Side-chain replacements in a minibinder against TsaE

The target is the bacterial tRNA threonylcarbamoyladenosine biosynthesis protein TsaE.

Target sequence: MKSGWTGAITTDVEETIKLGEQFADFIEKGDVFGFEGELASGKTTFIKGILKGLNFNKSVTSPTFTLVNEYDAKFPVIHIDCYREDELERWIKLGLNDYFSDENIVIIEWADKMQSLMPDNTFHVHFSHKSVNSREIILAAT

Starting minibinder sequence: MTVKEKVIKQIPYLVPDEKIAEKALKIIFDYIDGKKGLSEEEFVELMKKFARENGLQVDTLEELAEDVVRENYVEQKELKRKKLNQ

All structures and outcomes described here are computed predictions, and none has been tested by experiment.

The first mutant, K6F/E41L, ranks worse than the starting design. Binder Lys6, in helix 1, lies against target Leu39, and binder Glu41, in helix 3, against target Phe65. Both new side chains only graze these partners, suggesting that added hydrophobicity cannot make up for a looser fit. The starting design remains the current lead.

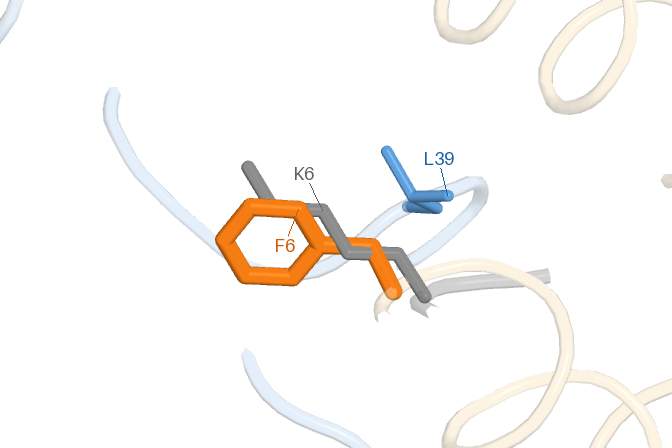
K6F beside target Leu39, with the old side chain in gray, the new one in orange and the target in blue. In every panel, a dashed line is a polar contact in that particular model; the text follows the consensus of the predictions, so the two can differ.

V44W/D67Q is also expected to be a weaker binder. The bulky tryptophan meets target Ser62 and Pro63 instead of Phe65. In binder helix 4, Gln67 keeps the hydrogen bond to the backbone of target Ala40 but, being neutral, forfeits the salt bridge to target Lys43. Either replacement could be responsible.

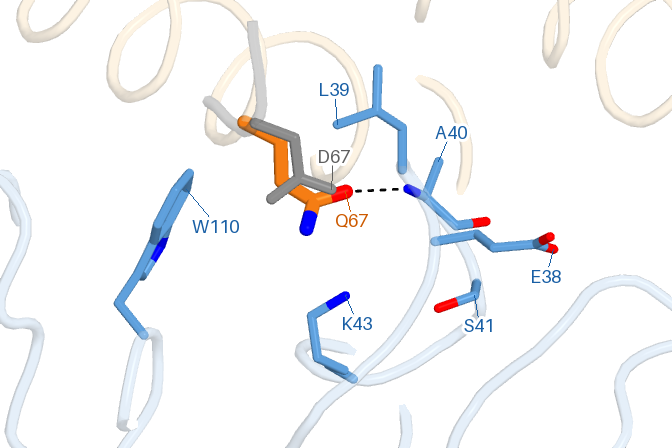
D67Q among target Glu38, Leu39, Ala40, Ser41, Lys43 and Trp110.

With E63R/E66K, the design ranks far worse. Binder Glu63 had hydrogen-bonded to the target backbone at Ser41, Gly42 and Lys43 and paired with the charge of Lys43, whereas binder Glu66 made only glancing contact. The mutant cannot be placed reliably on the target, plausibly because a site suited to a carboxylate rejects arginine.

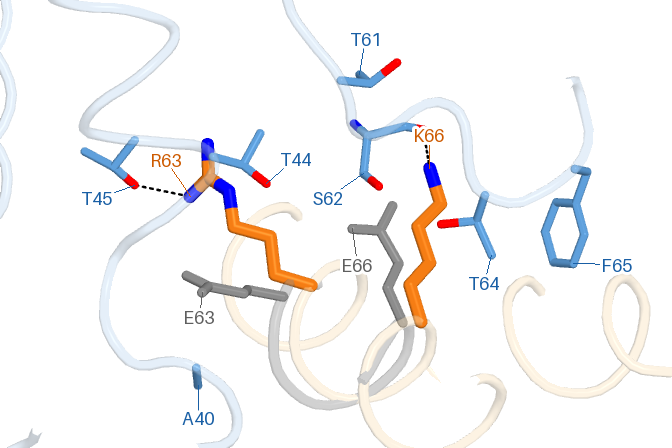
E63R/E66K near target Ala40, Thr44, Thr45, Ser62, Thr64 and Phe65.

Q57E/E66H ranks better and becomes the current lead. Binder His66 settles against target Ser62, Thr64 and Phe65 and hydrogen-bonds to Thr64, engaging a loop that the glutamate hardly reached. In a binder loop, Glu57 makes firmer contact with target Val13. A ring that both fills space and hydrogen-bonds seems well suited here, although the replacements cannot be credited separately.

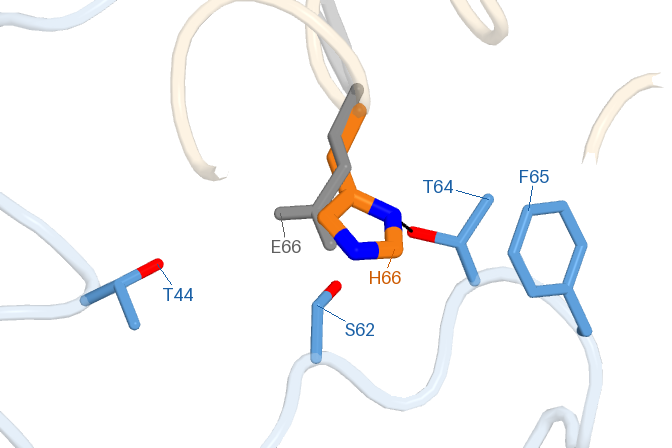
E66H beside target Thr44, Ser62, Thr64 and Phe65.

L64M/D67E ranks worse than this new lead. Binder Leu64 rested on target Leu39 and Ala40, but methionine merely brushes Ala40. Binder Glu67 preserves the aspartate's contacts, yet nearby Glu63 loses its salt bridge to target Lys43 and its hydrogen bond to target Ser41. Even conservative replacements can apparently disturb a neighbour.

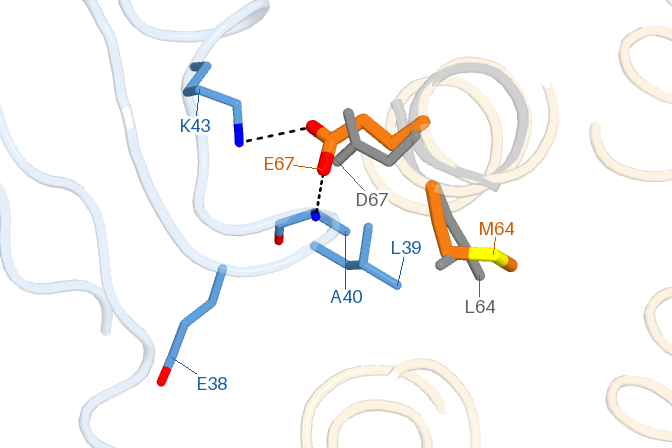
L64M/D67E with target Glu38, Leu39, Ala40 and Lys43.

D67S/R70L is expected to be a far weaker binder. Binder Arg70 formed salt bridges with target Asp81 and Glu109 and hydrogen bonds with target Ser62 and Thr64, none of which leucine can supply. Target Lys43 also loses its pairing with binder positions 63 and 67. Removing so much charge complementarity probably explains the size of the drop.

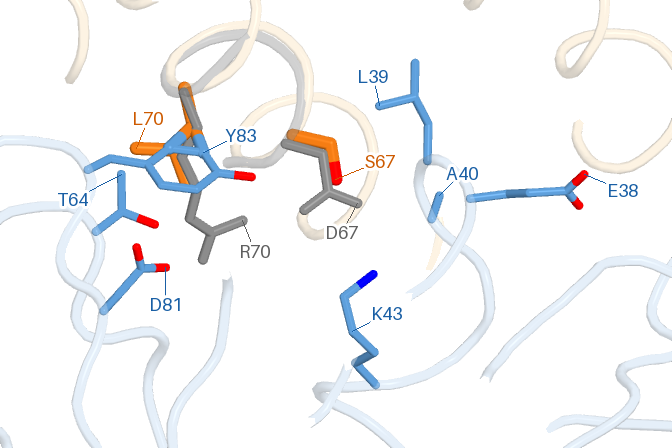
D67S/R70L amid target Leu39, Ala40, Lys43, Thr64, Asp81 and Tyr83.

The Y13T/D67Y mutant likewise ranks far worse. In the current lead, binder Tyr13 lies against target His129 and Ser131, and binder Asp67 engages target Ala40 and Lys43. No dependable bound arrangement emerges for the mutant, so the lost ring at 13 and the uncharged bulk at 67 are only possible causes.

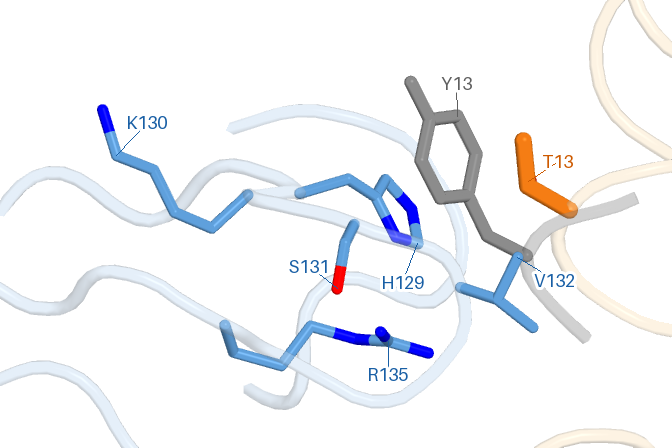
Y13T near target His129, Lys130, Ser131, Val132 and Arg135.

L61M/R70K is expected to be a stronger binder and is carried forward as the current lead. Binder Lys70 retains the salt bridges to target Asp81 and Glu109 and the hydrogen bond to Ser62, while resting against Thr64 without bonding to it. Binder Gln10 gains contact with target Leu39, and binder Val74 with target Trp110. Binder position 61 has no persistent target contact before or after, so the slimmer lysine is the likelier cause, though methionine may act indirectly.

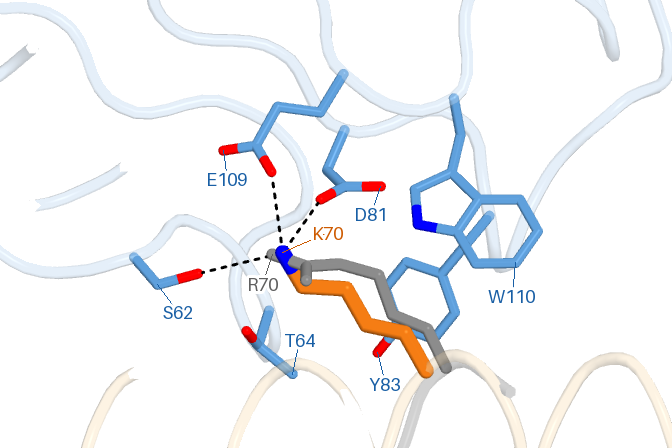
R70K among target Ser62, Thr64, Asp81, Tyr83, Glu109 and Trp110.

Against that lead, K70T/E71N ranks far worse. Short, neutral binder Thr70 loses the salt bridges to target Asp81 and Glu109, while binder Asn71 leaves target Leu39 and Trp110 to hydrogen-bond with Tyr83. Together with the earlier leucine mutant, this points to a need for a long, positive side chain at 70.

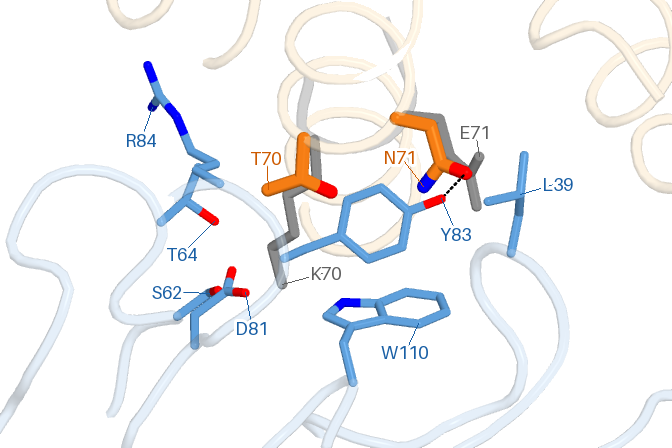
K70T/E71N with target Leu39, Thr64, Asp81, Tyr83, Arg84 and Trp110.

E18K/L25E leaves the ranking essentially unchanged and is not adopted. Both positions belong to binder helix 2 and make no lasting contact with the target in either form, which probably explains why such sharp chemical changes are tolerated.

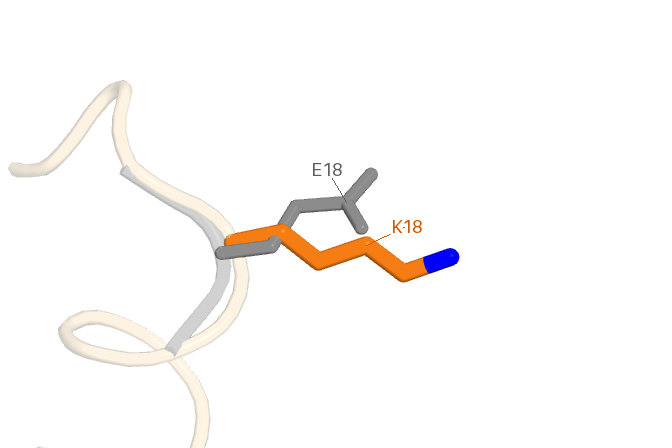
E18K, with no target residue close enough to be drawn.

E71R/K77S also ranks about the same, so the current lead stands. Binder Arg71 stays against target Leu39 and Trp110 and adds a hydrogen bond to the backbone of Gly37. Binder Ser77 gives up the salt bridge to target Asp86, and binder Lys70 its hydrogen bond to target Ser62. These effects may cancel, or each may be small.

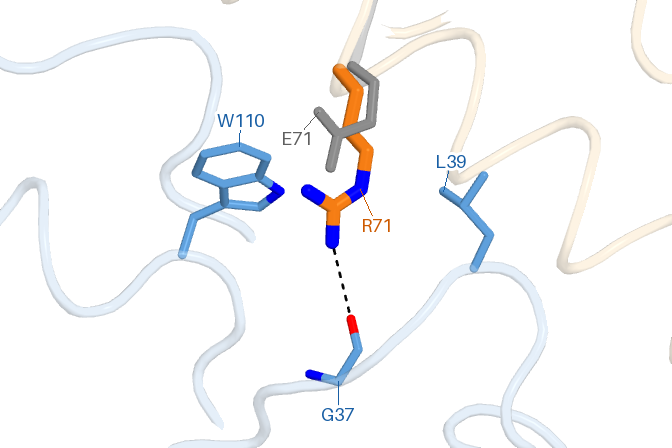
E71R beside target Gly37, Leu39 and Trp110.

For E40R/Y73L, weaker binding is expected. Binder Arg40 still touches target Phe65, but it sets a positive charge beside target Arg84, where the glutamate had a salt bridge. Since binder Leu73 keeps the tyrosine's contacts with target Tyr83 and Arg84, repulsion is the more evident explanation, although the missing ring may also matter.

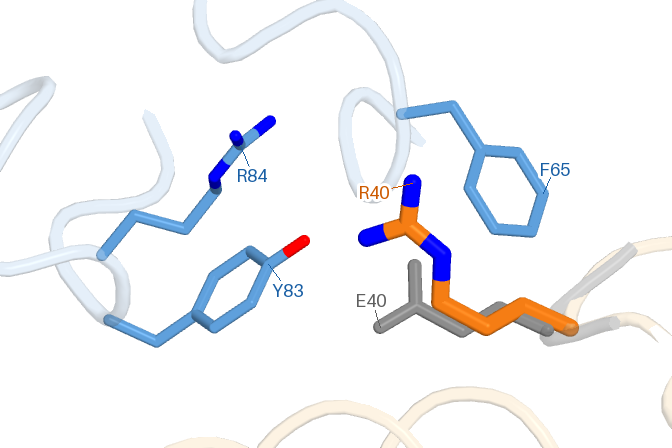
E40R near target Phe65, Tyr83 and Arg84.

Q10N/E71A ranks roughly level with the current lead and is set aside. Binder Asn10 withdraws from target Glu38 and Leu39 but still hydrogen-bonds to His129, and binder Lys9 gains a salt bridge to target Glu38. Binder Ala71 keeps contact only with target Trp110. As with the arginine mutant, the negative charge at 71 appears dispensable.

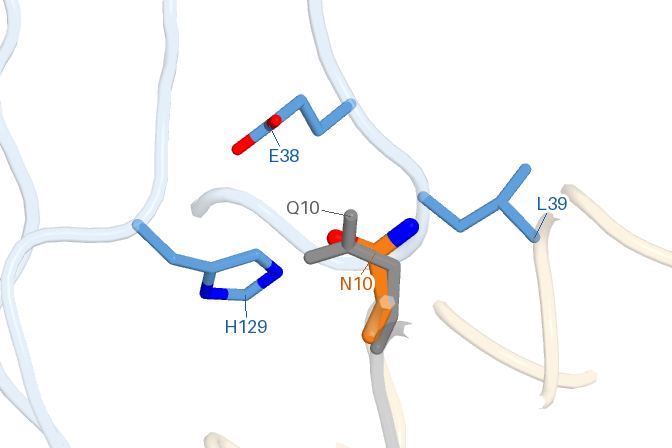
Q10N with target Glu38, Leu39 and His129.

The Y13S/L64I mutant is expected to bind far more weakly. Binder Ser13 touches target Val132 instead of His129 and Ser131, and the branched binder Ile64 only skims target Ala40. Binder Leu14 also loses its hold on target Ala40 and His129. The whole patch seems to loosen, though the share of each replacement is unknown.

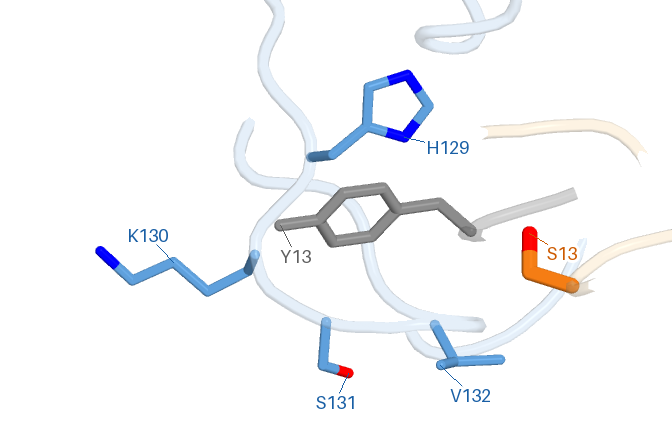
Y13S beside target His129, Lys130, Ser131 and Val132.

L14G/V44I ranks worse. Without a side chain, binder Gly14 no longer reaches target Ala40 or His129, and glycine may also destabilize helix 1. Binder Ile44 maintains contact with target Phe65, but binder His66 loses its own contact with that ring, so both replacements may carry a cost.

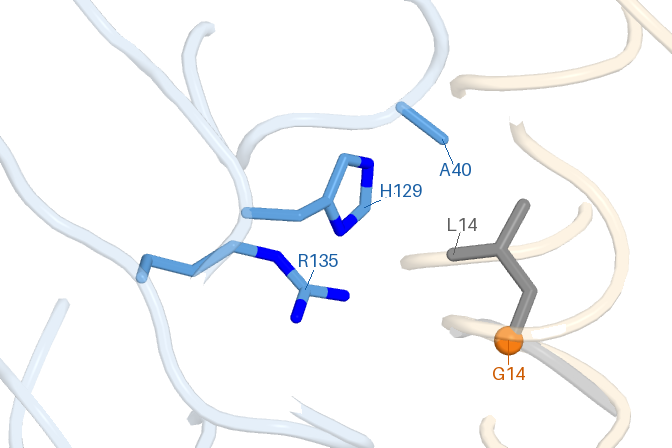
L14G near target Ala40, His129 and Arg135.

With E57F/Y73Q, a far weaker binder is expected. Binder Phe57 meets target Val13, as the glutamate did. Binder Gln73 gains a hydrogen bond to target Arg84 but loses contact with Tyr83. That loss suggests a need for nonpolar bulk at 73, although the contacts alone do not explain so large a drop.

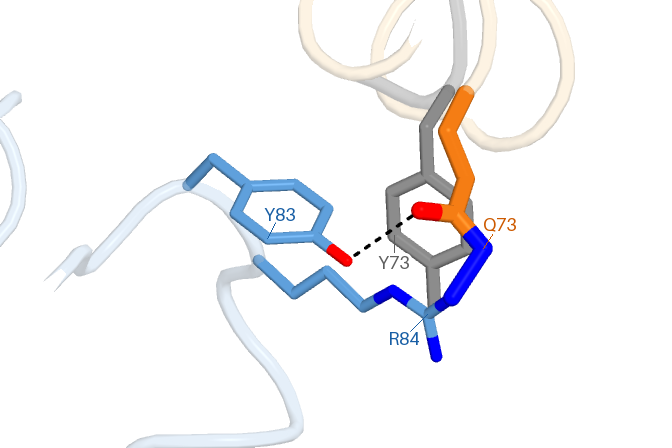
Y73Q with target Tyr83 and Arg84.

K70R/V74I ranks worse. The restored binder Arg70 pairs with target Asp81 and Glu109 but lacks the hydrogen bond to Ser62. Binder Val74 sat against target Tyr83 and Trp110, whereas isoleucine only grazes Tyr83, and the salt bridge from binder Lys77 to target Asp86 disappears. The larger side chains may keep helix 4 from seating closely.

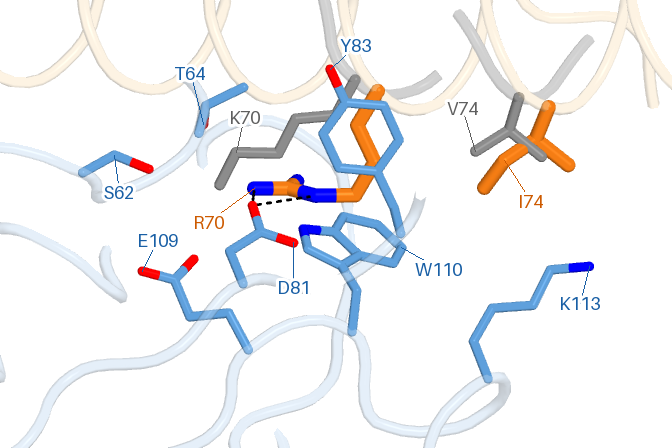
K70R/V74I among target Ser62, Asp81, Tyr83, Glu109, Trp110 and Lys113.

The best design overall carries Q57E/L61M/E66H/R70K. It ranks far better than the starting design, and its interface is predicted with confidence.

Final sequence: MTVKEKVIKQIPYLVPDEKIAEKALKIIFDYIDGKKGLSEEEFVELMKKFARENGLEVDTMEELAHDVVKENYVEQKELKRKKLNQ

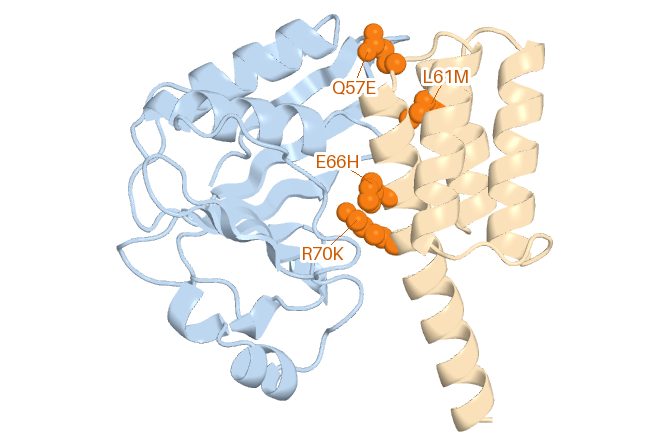
The final complex, with the target in pale blue, the binder in pale orange and side chains that differ from the start as orange spheres.

The predictions favor a binder whose helix 4 matches the target's oppositely charged sites. Binder Glu63 and Asp67 offer carboxylates to the target backbone from Ala40 to Lys43 and to the Lys43 side chain. A long cation at binder position 70, lysine in the best design, reaches target Asp81 and Glu109. Binder His66 against target Ser62, Thor64 and Phe65 is also favored, although it arrives together with Glu57, just as Lys70 does with Met61.

Around this core, the favored side chains are closely fitting and largely nonpolar: binder Tyr13 and Leu14 at target His129, binder Leu64 at target Leu39 and Ala40, binder Val44 at target Phe65, and binder Tyr73 and Val74 at target Tyr83. An acid at binder position 40 complements target Arg84, while binder positions 18 and 25, and to a degree 10 and 71, appear tolerant. Although paired replacements make each attribution an inference, the predictions argue against neutralizing or reversing the core charges, placing a cation beside target Arg84, shrinking binder residues 13 and 14, or enlarging side chains that already fit.